Fitting a Minibinder to Pathogenesis-Related Protein 1

The site on pathogenesis-related protein 1 from Brassicaceae poses a mixed chemical problem. A strand offers backbone hydrogen bonds, but around it lie greasy side chains, histidines and acids, and an 82-residue minibinder must face them all at once. The structures and binding outcomes that follow come from computation, and none has been measured.

Target sequence: MFHKALVLLVLINYLTQIDISFAQYSQYQQSHDSPDSYLRPHNAARAAVKVKPLRWDFGLATVAQDYANQLAAGSCSLEHSAGPYGENLALGSGDMSPAQAVAMWVDEKAYYDYYSNSCHGQDCGHYTQVVWRGSARLGCGKANCGNGASIVVCNYDPSGNYIGTKPY

Starting binder: RRRLTFALDVDEDDPEAREAVRRLTRAALALAAAAADRDRPPRVFMASHEEYDEVDDDDDDDRPRRRVRPRRRIVVQIEDDD

In silico complex, binder last:
Amino acid sequence: MFHKALVLLVLINYLTQIDISFAQYSQYQQSHDSPDSYLRPHNAARAAVKVKPLRWDFGLATVAQDYANQLAAGSCSLEHSAGPYGENLALGSGDMSPAQAVAMWVDEKAYYDYYSNSCHGQDCGHYTQVVWRGSARLGCGKANCGNGASIVVCNYDPSGNYIGTKPY
Amino acid sequence: RRRLTFALDVDEDDPEAREAVRRLTRAALALAAAAADRDRPPRVFMASHEEYDEVDDDDDDDRPRRRVRPRRRIVVQIEDDD
């Protein structure tokens, strides 16, 4: 009697957890690793300079996620993939959100001078890739390192940041 | 509120430069960990991007210009939000 009631409660809880977990998994993916979490801050920055929005590319996202996993499993260091795409990397000392990574890149706008097409005081090359007019597709991924740090990889196709060319 | 930001040019074809970036990364994360007892421990952010020289060796007008040996820049940002 007591044992049967306990087993039934465990089974009910297990079955409801399966349904809740599946729904929470879908919601978790959208809130932490969804395309929109990368795409919206990119496209907000692009709209501010009248550049067409990027579209998400799941192939680029797979490449970016695989590379983020490789870095996190290995060096946990900012090393570029040497692939055929434009690439922005970010590393944070904790669990860095997609919005935090993109914000760090976009904040370099403060150092970009459009007239001279140059950075003043500090680097601005993450920002120029974000707003690069010639880039059309975006794919990003994130991985956590064993030391608590996290890495974000974003790939852009076509690549941007050609020296001597204005991003817009 | 204080923010230390600096940037480095990195030749990723040079194994010694790549190892230096790994050491820098470990040192920055160790700094953040050593201050973890503070009310607001420092956060470390690092970022890297690529730049490309344009090379006019392809006459195809509907494709991006071929890039030659990317130049890579690493930006380190340490924020202290106390």

The binder's second strand pairs with the target backbone at L89, L91 and S93, then at N161 and I163. Every swap is made in the binder, and each mutant is compared with the parent sequence, the best design up to that point.

The first mutant combines R22N, M46L and R67M. Binder R22 forms a salt bridge with target E79, M46 rests on target L78 and L91, and R67 hydrogen-bonds to the target backbone at G83 and P84. The set is predicted to diminish binding and is dropped. L46 keeps the methionine's contacts, so the lost polar links of the arginines are the likelier cause.

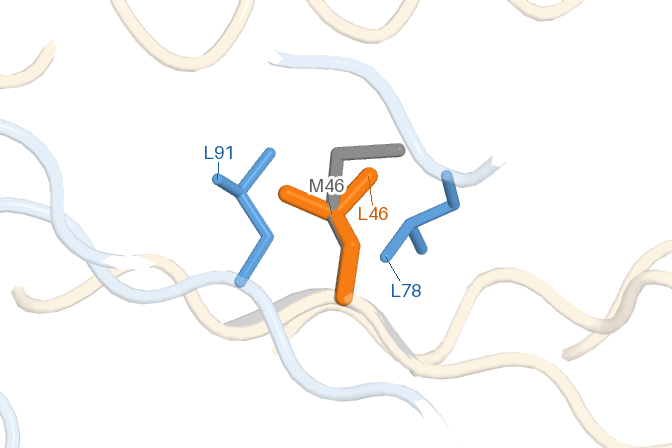
M46L beside target L78 and L91, with the old side chain gray, the new one orange and target residues blue. In every panel, a dashed line is a polar contact in that particular model; only those that persist from model to model count as bonds in the text.

A47L alters a second-strand alanine that touches target M104 and H126. This swap is predicted to boost binding and enters the parent sequence. Leucine keeps both contacts and also reaches target A90 and W105, probably filling hydrophobic space that a methyl group leaves empty.

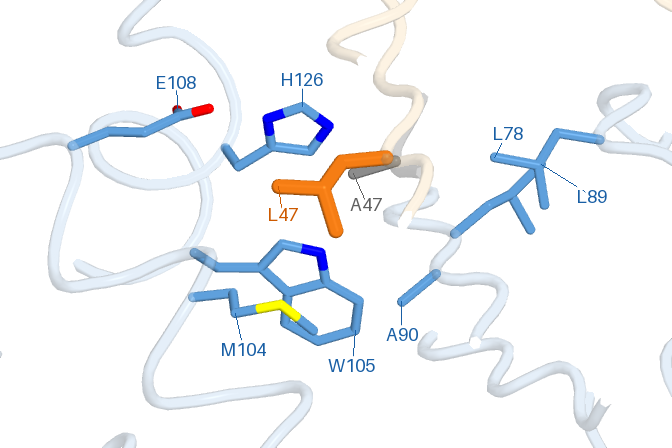
A47L among target A90, M104, W105 and H126.

Next come E12Y, Y52F and R73Y. Binder E12 grazes target H80, Y52 lies on target Y162 and hydrogen-bonds to the Y85 backbone, and R73 pairs with target D123. Predicted binding is essentially unchanged, so the parent stays. The Y85 bond and the salt bridge disappear, while Y12 gains a bond to the target L78 backbone. These changes may offset one another, or each may matter little.

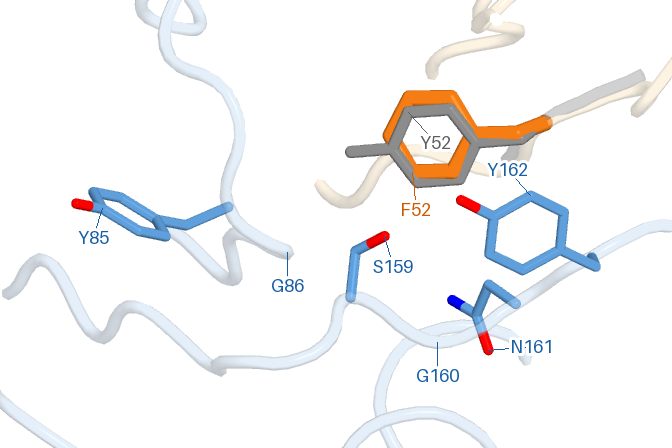
Y52F near target Y85, S159 and Y162.

Another mutant joins A7V, at a first-strand residue that brushes target D123, to Y52M and R73L, whose old residues bond to target Y85 and D123. Predicted binding again holds level, and the parent is retained. V7 and L73 settle against target Q122, and M52 preserves the backbone pairing. Neither the tyrosine hydroxyl nor this salt bridge seems indispensable.

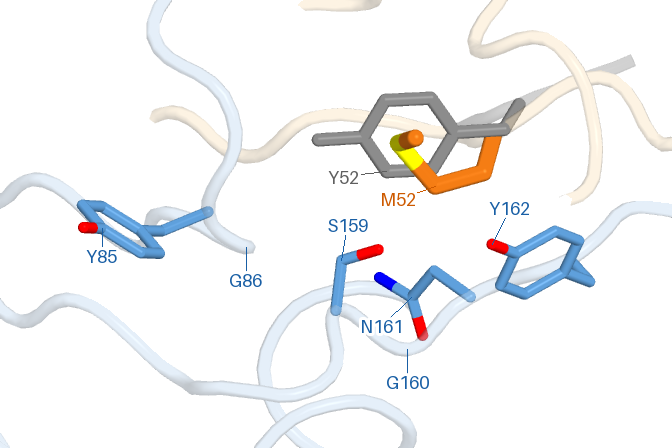
Y52M near target Y85, S159, N161 and Y162.

A32S, S48G and R72A are tested together. Binder A32 scarcely meets target S93, S48 hydrogen-bonds to target H80 while pairing with L89, and R72 contacts target H80 and the L78 backbone. The combination is predicted to diminish binding sharply and is discarded. No reliable bound structure emerges. Glycine may loosen the strand and both truncations remove groups facing H80, but the blame cannot be divided.

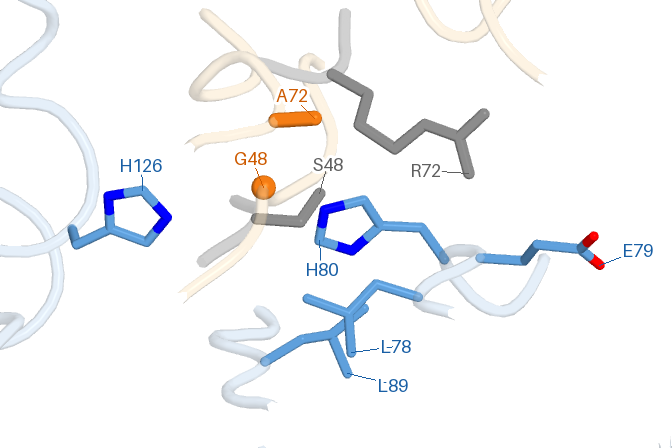
S48G and R72A around target L78, H80 and L89.

H49N replaces a binder histidine that hydrogen-bonds to target D123 and lies against G125 and H126. It is predicted to diminish binding, so the histidine stays. Asparagine maintains the backbone bonds but misses D123 in this setting, which plausibly explains the cost.

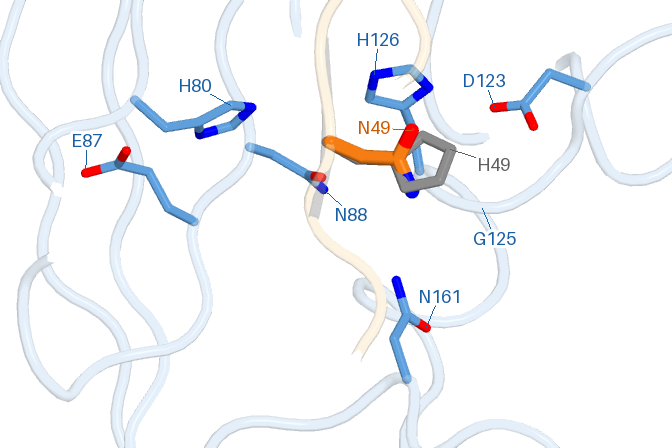
H49N beside target D123, G125 and H126.

R22Y, L29E and L47I change the binder's salt bridge to target E79, a helix leucine on target S93 and A149, and the leucine beside target W105. A large drop in binding is predicted, and the parent stands. I47 touches the same residues as leucine, whereas Y22 finds no lasting partner and E29 leaves the leucine's patch. The helix swaps are the stronger suspects, though isoleucine's branching could contribute.

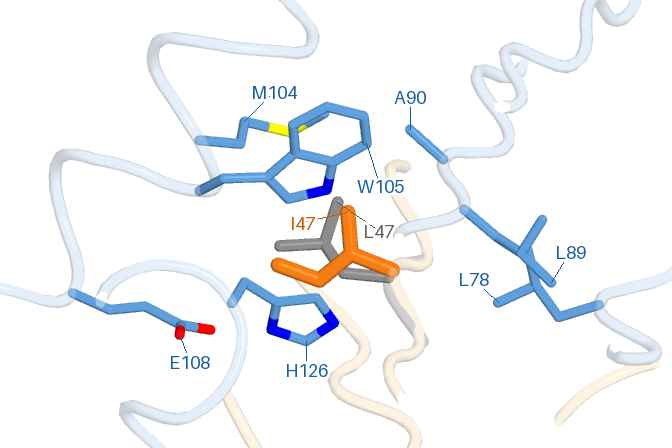
L47I among target A90, M104, W105 and H126.

In the mutant F45Y, R67N, I74F, the old residues respectively cover target G92, M96 and M104, bond to the target backbone at A82 and G83, and skim target L78. Predicted binding hardly moves, and nothing is carried forward. Y45 covers the same patch, F74 leans on L78, and N67 loses contact. Either ring seems acceptable at 45, and R67 looks dispensable, pointing back to R22 as a suspect in the first mutant.

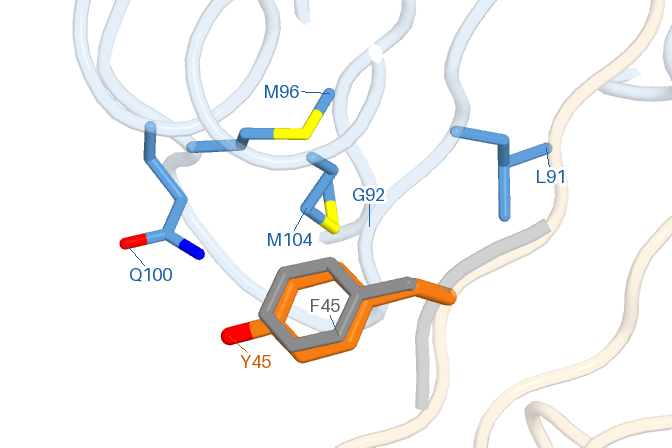
F45Y against target G92, M96 and M104, with the old binder laid onto the new pose.

M46F, H49N and E50R all fall on the second strand. Binder M46 now offers only its backbone pairing with target L91, H49 bonds to target D123, and E50 sits near another acid, target E87. Together they are predicted to boost binding greatly, and all join the parent sequence. F46 spans target L78 and L91. R50 turns a likely repulsion into a salt bridge with E87 and bonds to the target backbone at S81, G83 and Y85. Since H49N is unfavorable alone, the gain probably comes from one or both of its companions.

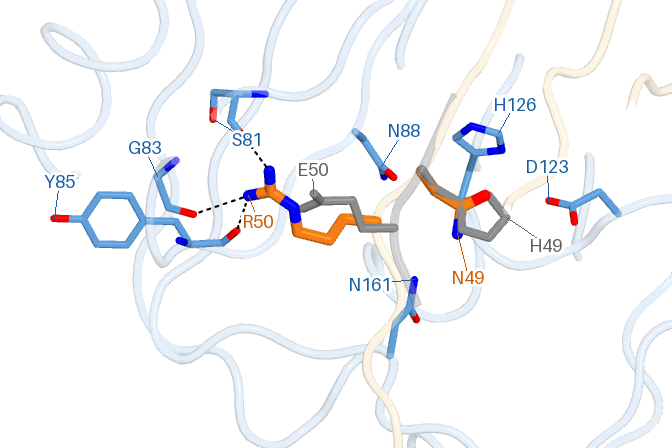
H49N and E50R near target S81, G83, Y85, D123 and H126.

V44L, N49D and R50I follow. Binder V44 pairs with target S93, N49 lies on target G125 and H126, and R50 holds target E87 and the nearby loop. The mutant is predicted to diminish binding severely and is set aside. It has no dependable pose, so the reasons are conjecture: isoleucine cannot supply arginine's polar bonds, and aspartate would bring negative charge close to target D123.

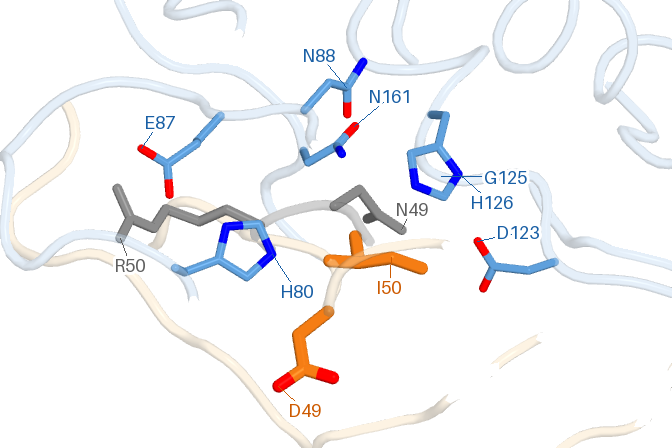
R50I and N49D near target E87, D123 and H126, with the mutant laid onto the earlier design's pose.

F46T, S48Y and V75A alter the binder's ring on target L78 and L91, its serine at target H80, and a valine against target D123. Here the prediction is for greatly diminished binding, leaving the parent in place. The bound arrangement is too uncertain to interpret. Threonine offers less hydrophobic surface, and tyrosine may be too bulky for the serine's place.

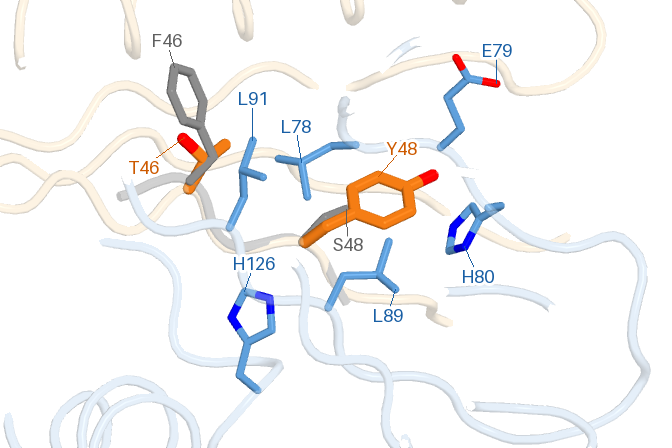
S48Y and F46T near target L78, H80, L89 and L91.

The next swaps are T25V, E51K and D53E. Binder T25 touches target S77 and L91, E51 lies near the like-charged target D123, and D53 grazes target Y162. The trio is predicted to boost binding and becomes part of the parent sequence. K51 forms a salt bridge with D123, and binder N49 now bonds to target D123 and H126. V25 stays on L91, while E53 makes little contact. The charge reversal is the most plausible contributor, although it is not tested alone.

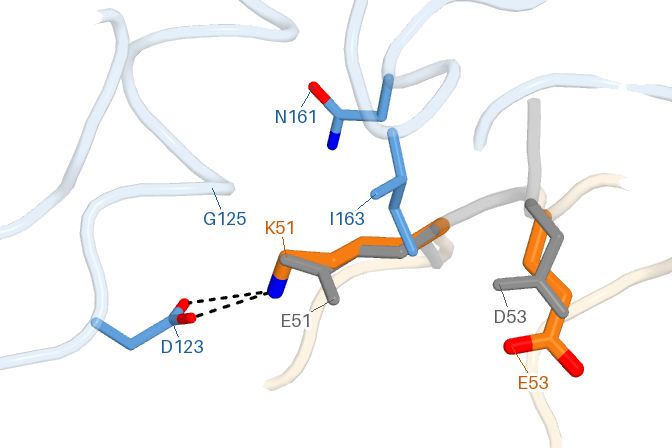
E51K and D53E near target D123, N161 and I163, with the old binder laid onto the new pose.

L29H, F45E and F46E replace binder residues that rest, respectively, on target L91 and A149, on M96 and M104, and on L78 and L91. These swaps are predicted to diminish binding steeply and are not kept. The binder shifts, H29 and E45 lose most of the old contacts, and the bridge from binder R22 to target E79 breaks. E46 still touches both leucines, but burying a carboxylate there is probably costly.

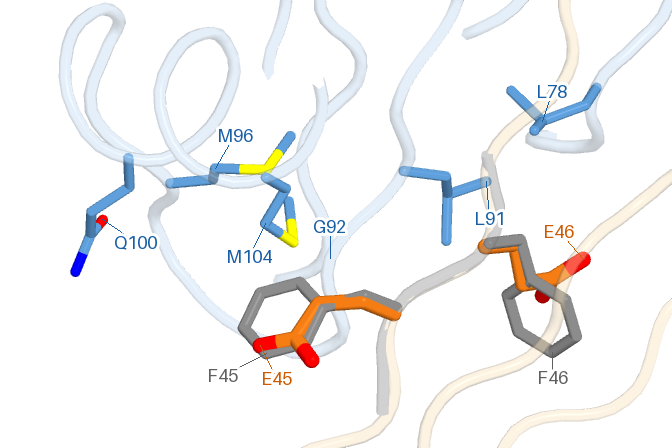
F46E and F45E facing target L78, L91, M96 and M104.

Q77I changes a fourth-strand binder glutamine that just reaches target M104. Binding is predicted to stay about the same, and the parent is kept. Isoleucine packs against M104, but this peripheral contact apparently adds little.

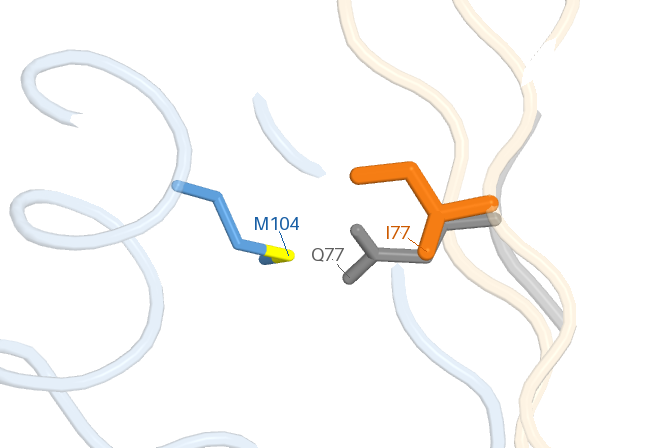
Q77I beside target M104.

R2Y, F6Y and E53M involve binder residues with little hold on the target: R2 has no stable contact, F6 brushes target Q122, and E53 skims target I163. The mutant is predicted to diminish binding markedly and is dropped. The new residues touch the target just as sparingly, so the contacts do not explain the result.

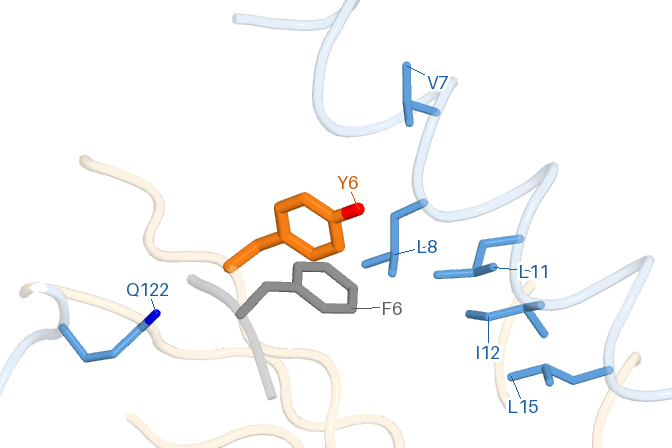
F6Y near target V7 and Q122.

The best design overall carries T25V, M46F, A47L, H49N, E50R, E51K and D53E. It is predicted to bind far better than the starting binder, with a confidently modelled interface.

Final binder: RRRLTFALDVDEDDPEAREAVRRLVRAALALAAAAADRDRPPRVFFLSNRKYEEVDDDDDDDRPRRRVRPRRRIVVQIEDDD

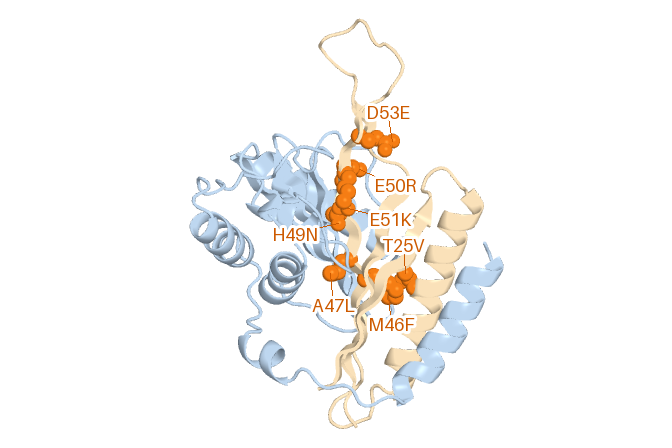
The final complex, with the target pale blue, the binder pale orange and side chains that differ from the start shown as orange spheres.

The predictions favor a binder whose residues 44 to 52 pair with the target backbone and match the chemistry alongside it. The hydrophobic stretch suits an aromatic ring at 45 over target M96 and M104, phenylalanine at 46 over L78 and L91, and leucine at 47 toward W105, supported by nonpolar helix residues at 25 and 29. Of these, only leucine 47 shows its benefit in isolation. The polar stretch suits a small serine at 48 beside target H80 and a hydrogen-bonding residue at 49 that reaches D123. Positive side chains at 22, 50 and 51 complement target E79, E87 and D123, while 52, 67, 73 and 77 appear more tolerant. The models argue against acids on the hydrophobic patches or beside the target's own acids, and against drastic size changes at 48.